The starting design is a nanobody that sits against the strands, a short helix and the adjoining loop of its target, an OB domain-containing protein from a marine sediment metagenome.

Target, possibly one domain of the full protein: MVYQEVNPTTWTYEKEGDFVEGILIRVQSDIGINKAMLYTIETLEGVKDVWGATILDDRMALINVGDKIKITYKGKAKEAKKGKNPAKIFKVEVDKEPIPSTADQ

Starting design: QVQLVESGGGLVQAGGSLRLSCAASGRISILLSMGWFRQAPGKEREFVAAINLLDGSTYYADSVKGRFTISRDNAKNTVYLQMNSLKPEDTAVYYCAASTRVRLLSFTPDKFNYWGQGTQVTVSS

Predicted structure:
Amino acid sequence: MVYQEVNPTTWTYEKEGDFVEGILIRVQSDIGINKAMLYTIETLEGVKDVWGATILDDRMALINVGDKIKITYKGKAKEAKKGKNPAKIFKVEVDKEPIPSTADQ
Amino acid sequence: QVQLVESGGGLVQAGGSLRLSCAASGRISILLSMGWFRQAPGKEREFVAAINLLDGSTYYADSVKGRFTISRDNAKNTVYLQMNSLKPEDTAVYYCAASTRVRLLSFTPDKFNYWGQGTQVTVSS
Repeated sequence: MVYQEVNPTTWTYEKEGDFVEGILIRVQSDIGINKAMLYTIETLEGVKDVWGATILDDRMALINVGDKIKITYKGKAKEAKKGKNPAKIFKVEVDKEPIPSTADQ
Repeated sequence: QVQLVESGGGLVQAGGSLRLSCAASGRISILLSMGWFRQAPGKEREFVAAINLLDGSTYYADSVKGRFTISRDNAKNTVYLQMNSLKPEDTAVYYCAASTRVRLLSFTPDKFNYWGQGTQVTVSS
């Protein structure tokens, strides 16, 4: 019998339309040198870590841990005149099957 | 499934102090914020204080700011409400609440997924 450590892999994306979908199982903040958010998603192909970004974090504010979600990369915004790196654009969708969210249980 | 259990309520003279505790059990890893609400007779349940379990940020209703302090234990499964300089208008049932919301933009009861049974705090004049 041989046990092996099982760790999440990082979700990477290259083209508009690349996506990750599954259950949001963990949220961490202030991770790494950039003090970023880290979203952990349980997918059919394994557990994926998703690094936060400005637009993604704004979309994720509406999500609860335990929601079934799909995060889709939509490409980069137009570059600003000051030469800043363009923002990465994301769409976040949640499975409409209700998970009770009211406080009056 | 998560359960929340409050303790530490009671009767206290105005100007006194109490410390409430709320212990969370079950699937506590899904909880991203915890806090306190209170409900006086004939009134709606109102926000008191909350703590973000990810970064430790704290939030207070204006009516308690400077008098109440919310904190958590190292394991993040128990939160405390230290209530100082208590006034008769603080009399209420205090409820522990917990949220799975990634970011709380407002502190209304509908944002909180789990609730305790409540503990009575009575401040006599």

Numbering is sequential along each chain, with no antibody scheme. The binder's CDR3, from Thr100 to Arg103, runs along the target's helix and loop, pairing backbones with target Ile63 and Val65. Nearby, Ile30 and Leu32 of CDR1 rest on target Val65, while Leu32 and CDR2's Leu54 cover target Val27.

All structures and outcomes here are computed rather than measured, with each effect judged by comparing predicted interfaces.

## Round 1

What do I30Y and L32V do in CDR1? Predicted binding is far stronger, and this becomes the working design. Ile30 touches only target Val65, whereas Tyr30 also reaches Ile25 and Gly66. The shorter Val32 loses target Val27 and only grazes Val65. The ring's wider coverage may explain the gain, though neither edit is tested alone. Binder Asp55 also ends up near the like-charged target Asp30.

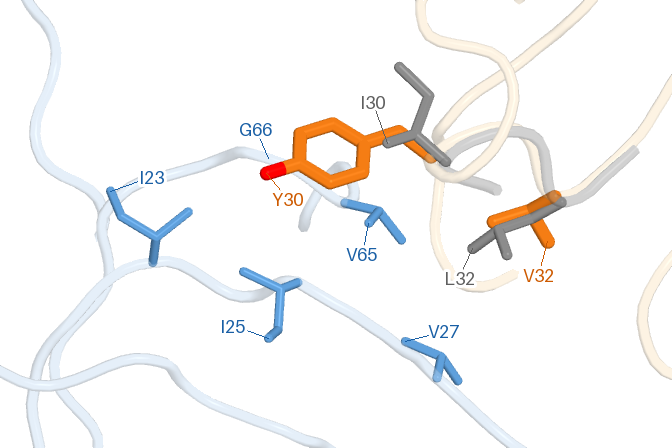
I30Y and L32V, with old side chains gray, new ones orange, and target residues including Ile25, Val27 and Val65 blue. Each close-up shows one of several predicted models, with close polar atoms joined by dashes; the text goes by what most predictions agree on, which may be fewer bonds.

## Round 2

How does the design take D55E in CDR2 with V102T in CDR3? It falls far behind in the prediction, with no reliable placement. Glutamate keeps the negative charge at 55, while threonine puts a hydroxyl where Val102 meets target Val27, Met60 and Ile63. That greasy patch may resist a polar group.

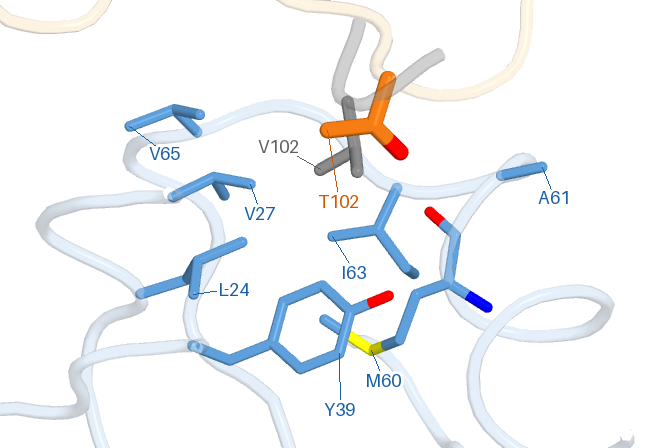
V102T laid onto the earlier pose, by target Val27, Met60 and Ile63.

## Round 3

Do the conservative edits Y30F and R101K matter? They give a poorer predicted binder. Phe30 keeps tyrosine's neighbors. Lys101 keeps the backbone hydrogen bond to target Asn64, but bonds to Leu62's backbone where arginine lies against that residue. These contacts do not clearly explain the loss.

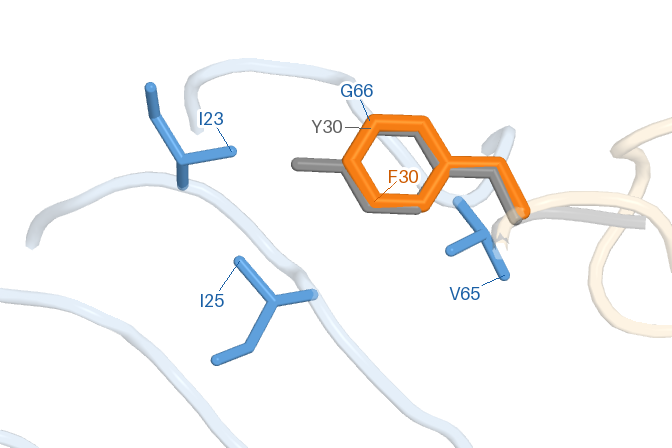
Y30F beside target Ile25, Val65 and Gly66.

## Round 4

What about reversing a CDR3 charge with K111E? It comes out ahead in the prediction and joins the working design. Neither residue touches the target steadily, so contacts offer no explanation. An effect on loop shape or overall charge is possible.

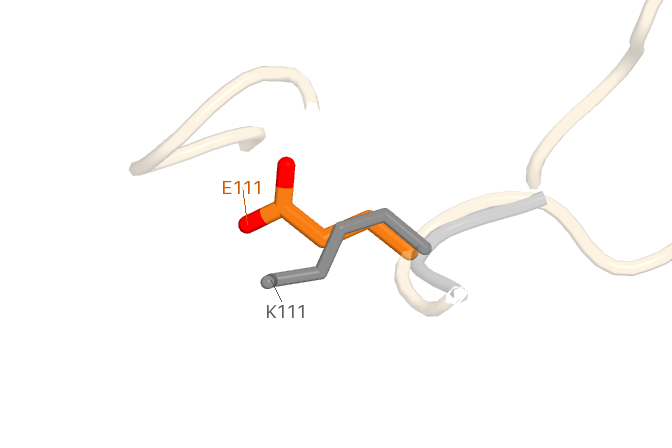
K111E, with no target residue close enough to draw.

## Round 5

What follows from Y30I with R101V? Predicted binding is far weaker, and the binder's position becomes uncertain. The pair removes both the ring that reaches target Ile25 and the long side chain lying on target Leu62, and either loss could matter.

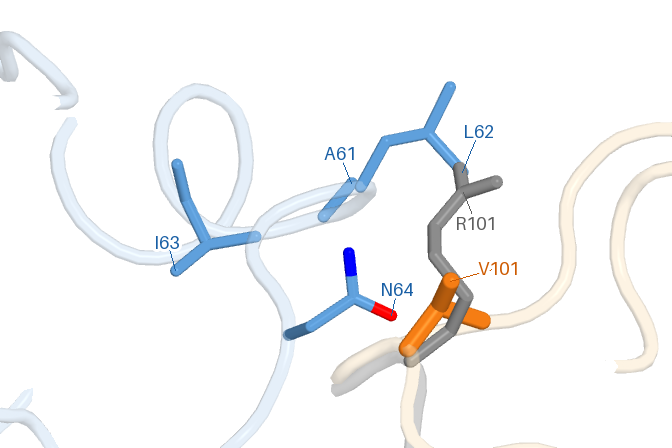
R101V near target Leu62 and Asn64.

## Round 6

Does L105F in CDR3 make a difference? The prediction is about level, and the edit is not kept. Leu105 touches target Ala61, Phe105 adds Leu62, and binder Arg103 gains a backbone bond with Ala61. Extra contact does not always improve a design.

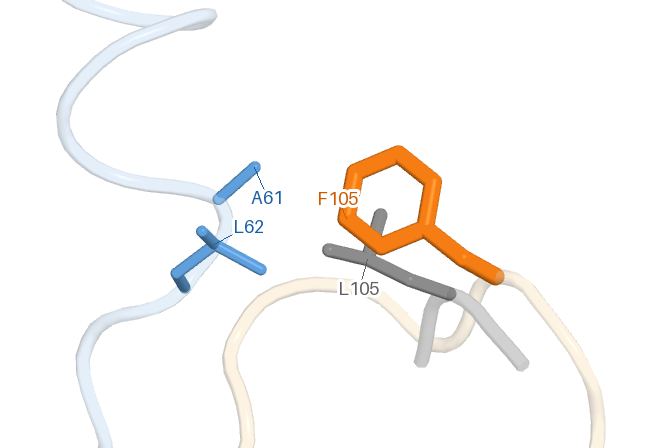
L105F beside target Ala61 and Leu62.

## Round 7

And if D55N accompanies L105F? Predicted binding is again about unchanged, and neither is kept. Phe105 repeats its contacts, while neutral Asn55 brushes target Ser29 and Asp30. Removing the charge near Asp30 achieves little, suggesting that any repulsion is mild.

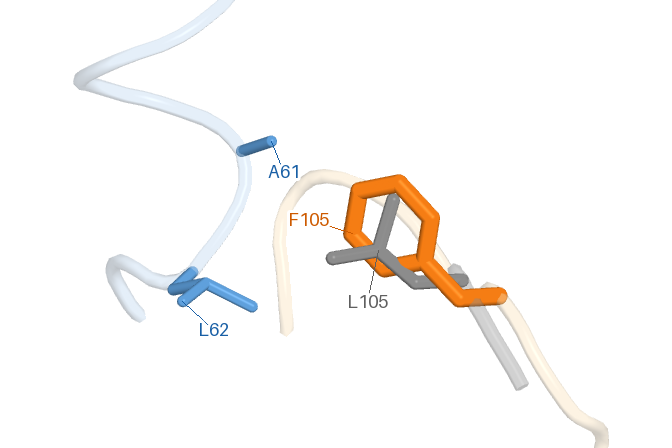
L105F in this variant, with target Ala61 and Leu62.

## Round 8

How do V32P in CDR1 and L54D in CDR2 fare? They come out behind in the prediction. Pro32 sits more fully on target Val65, but binder Tyr30 loses Gly66. Asp54 trades leucine's contact with target Val27 for contact with Gln28 and hydrogen bonds to Ser29. Such bonds compete with water and may not repay the lost packing.

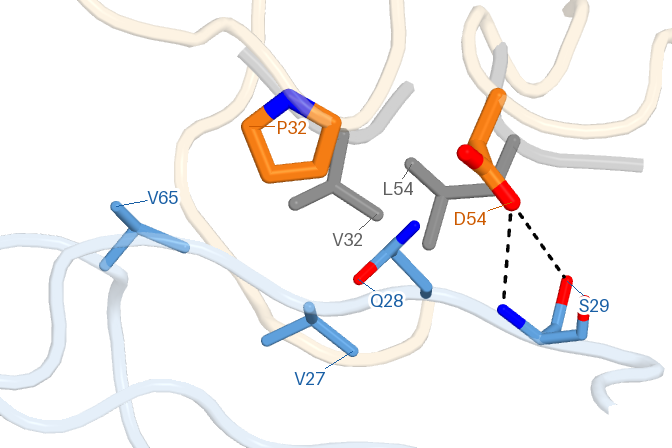
L54D and V32P with target Val27, Gln28, Ser29 and Val65.

## Round 9

What happens when T100V replaces a CDR3 hydroxyl with a methyl? Predicted binding is weaker. Val100 keeps the backbone pairing with target Val65 but loses threonine's hydrogen bond to Asn64, and binder Arg101 changes how it bonds to that asparagine. The side chains are similar in size, so the hydroxyl probably matters.

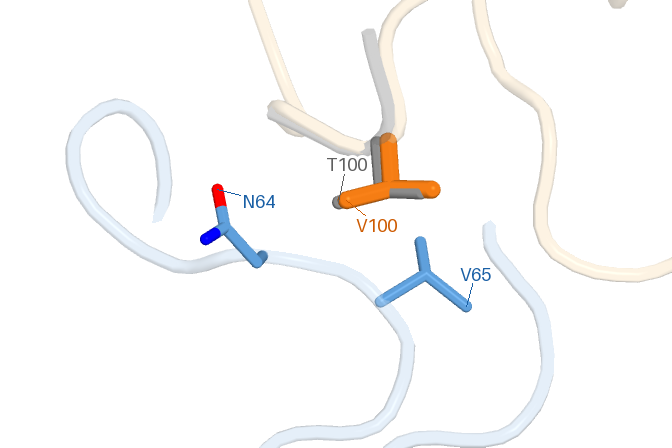
T100V beside target Asn64 and Val65.

## Round 10

Where do R101L and N113Y, both in CDR3, leave the design? It is a far poorer predicted binder, without a dependable pose. In the working design, Arg101 lies on target Leu62 and Asn113 skims Asn64. Lost charge or added bulk could be responsible.

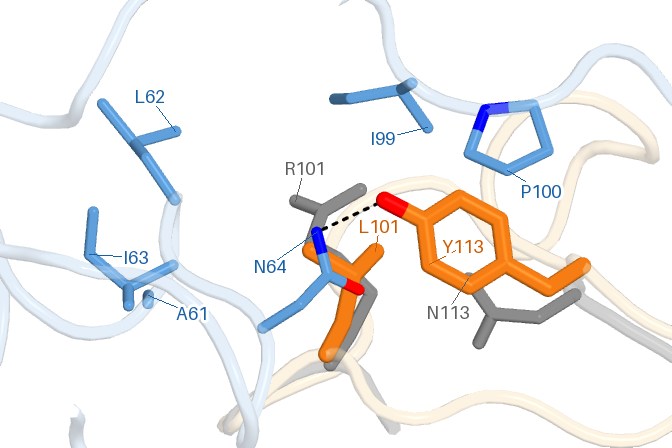
R101L and N113Y with target Leu62, Asn64, Ile99 and Pro100.

## Round 11

What comes of M34V in CDR1 with V102I in CDR3? Predicted binding is stronger, and both enter the working design. Ile102 keeps valine's contacts and also reaches target Tyr39, while binder Arg103 gains hydrogen bonds to the backbones of target Asp57 and Ala61. Position 34 has no stable target contact before or after. Fuller packing at 102 is a plausible cause, though Val34 may contribute indirectly.

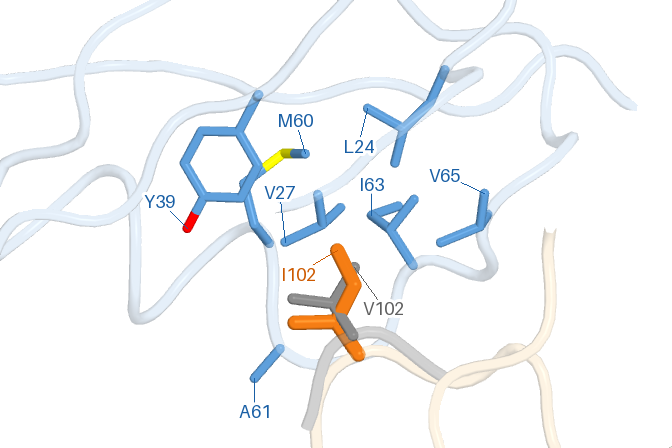
V102I among target Val27, Tyr39, Met60 and Ile63.

## Round 12

What if R101H and R103F put rings in place of CDR3's arginines? The variant lands far behind in the prediction and cannot be placed reliably. The arginines lie along target Leu62 and Ala61, and rigid rings may fit there poorly. Phenylalanine's side chain also cannot hydrogen-bond to target Asp57.

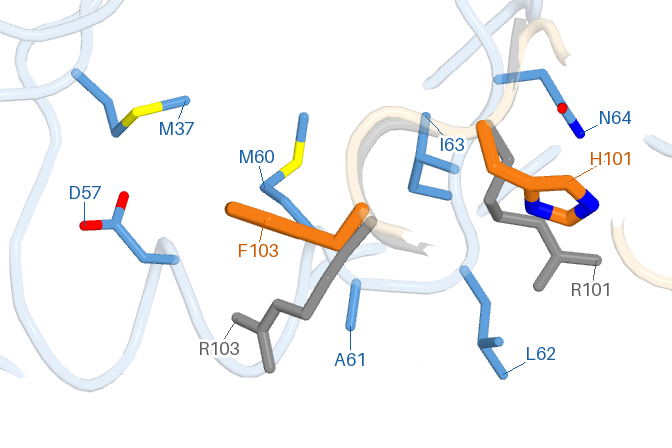
R101H and R103F near target Asp57, Ala61 and Leu62.

## Round 13

How does the larger side chain of T100L fare? Predicted binding is far weaker, and the binder shifts. Leu100 still pairs with target Val65's backbone but loses the hydrogen bond to Asn64. Binder Arg101 again alters its bond to Asn64, and Arg103 lets go of target Asp57. Bulk seems to compound the missing hydroxyl.

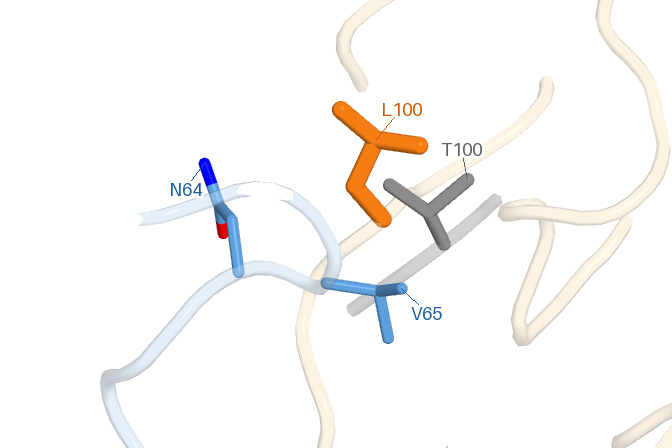
T100L beside target Asn64 and Val65.

## Round 14

What do I102M and N113T do in CDR3? They make a far poorer predicted binder with no settled pose. Methionine is hydrophobic but longer and more flexible than isoleucine, so the patch around target Met60 may be selective about shape. The change at 113, beside target Asn64, could also contribute.

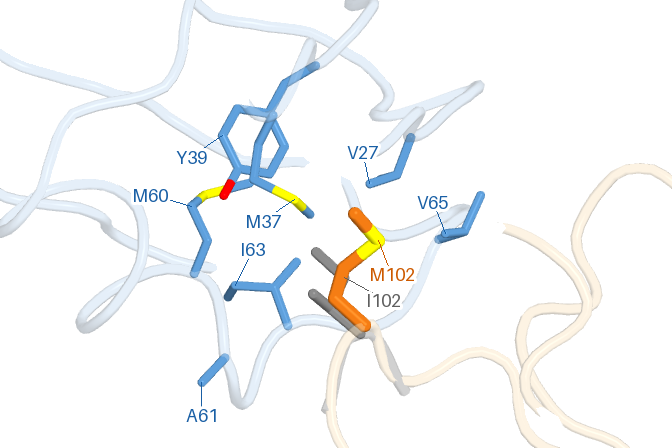
I102M laid onto the earlier pose, by target Val27, Tyr39 and Met60.

## Round 15

How about the hydrophobic pair R101L and R103W? It comes out far behind in the prediction, with no trustworthy contacts to read. As in round 12, both arginines are gone, and their positive charge may suit the helix carrying target Asp57 and Asp58.

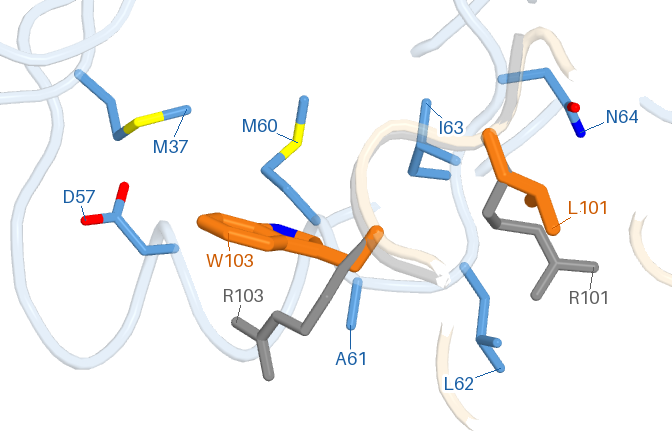
R101L and R103W near target Asp57, Ala61 and Leu62.

## Round 16

What is the effect of V32S and L54S? Predicted binding is far weaker. Position 32 still only grazes target Val65, while Ser54 gives up Val27 for a hydrogen bond to Ser29's backbone. Binder Ile102 gains target Leu24, but Arg103 loses its bond to Asp57. As in round 8, uncovering Val27 may be costly.

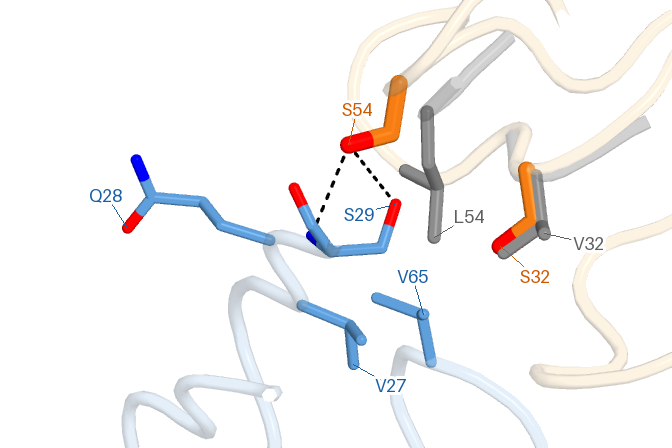
L54S and V32S with target Val27, Ser29 and Val65.

## Round 17

How do L54Q and I102Y fare together? They fall far behind in the prediction, leaving the pose unresolved. Both edits replace aliphatic side chains touching target Val27. Glutamine may be too polar there, and tyrosine too large for isoleucine's space.

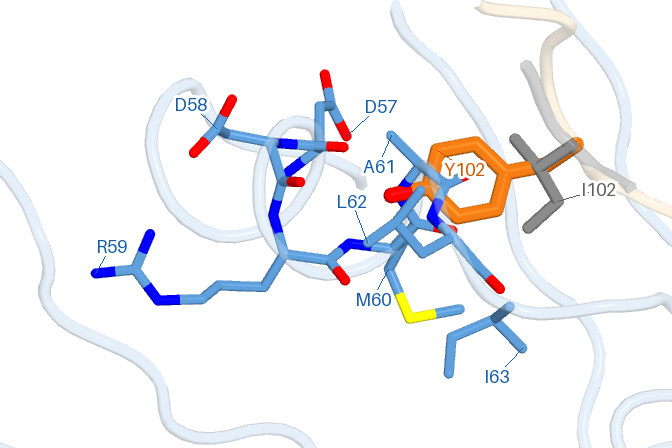
I102Y laid onto the earlier pose, by target Asp57 through Ile63.

## What this target wants

The best design is that of round 11, carrying I30Y, L32V, M34V, V102I and K111E. It is a far better predicted binder than the start, with moderate confidence in its modelled interface.

Final design: QVQLVESGGGLVQAGGSLRLSCAASGRISYLVSVGWFRQAPGKEREFVAAINLLDGSTYYADSVKGRFTISRDNAKNTVYLQMNSLKPEDTAVYYCAASTRIRLLSFTPDEFNYWGQGTQVTVSS

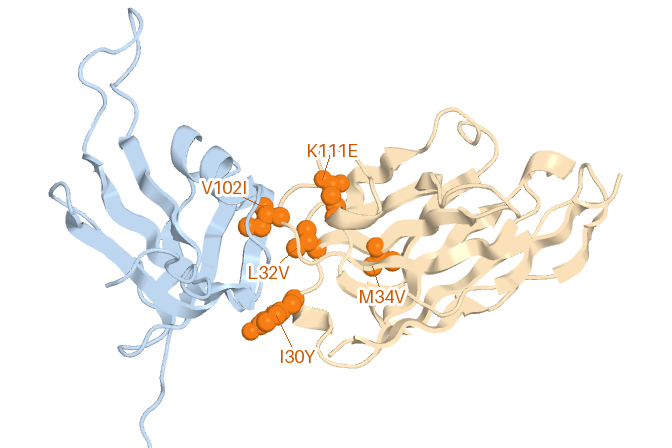
The final complex, with the target pale blue, the binder pale orange and side chains that differ from the start as orange spheres.

The predictions favor a CDR3 whose backbone pairs with target Ala61, Ile63 and Val65. The clearest side-chain preference is binder Thr100, small and able to hydrogen-bond to target Asn64. Away from the interface, they also prefer glutamate to lysine at 111.

The other preferences rest on paired edits and are less certain. On the binder, the predictions favor branched, hydrophobic isoleucine at 102, arginines at 101 and 103, tyrosine at 30 across target Ile25, Val65 and Gly66, and leucine at 54 over target Val27. They argue against nonpolar replacements at 100, polar ones at 54, polar or oversized ones at 102, and giving up the arginines.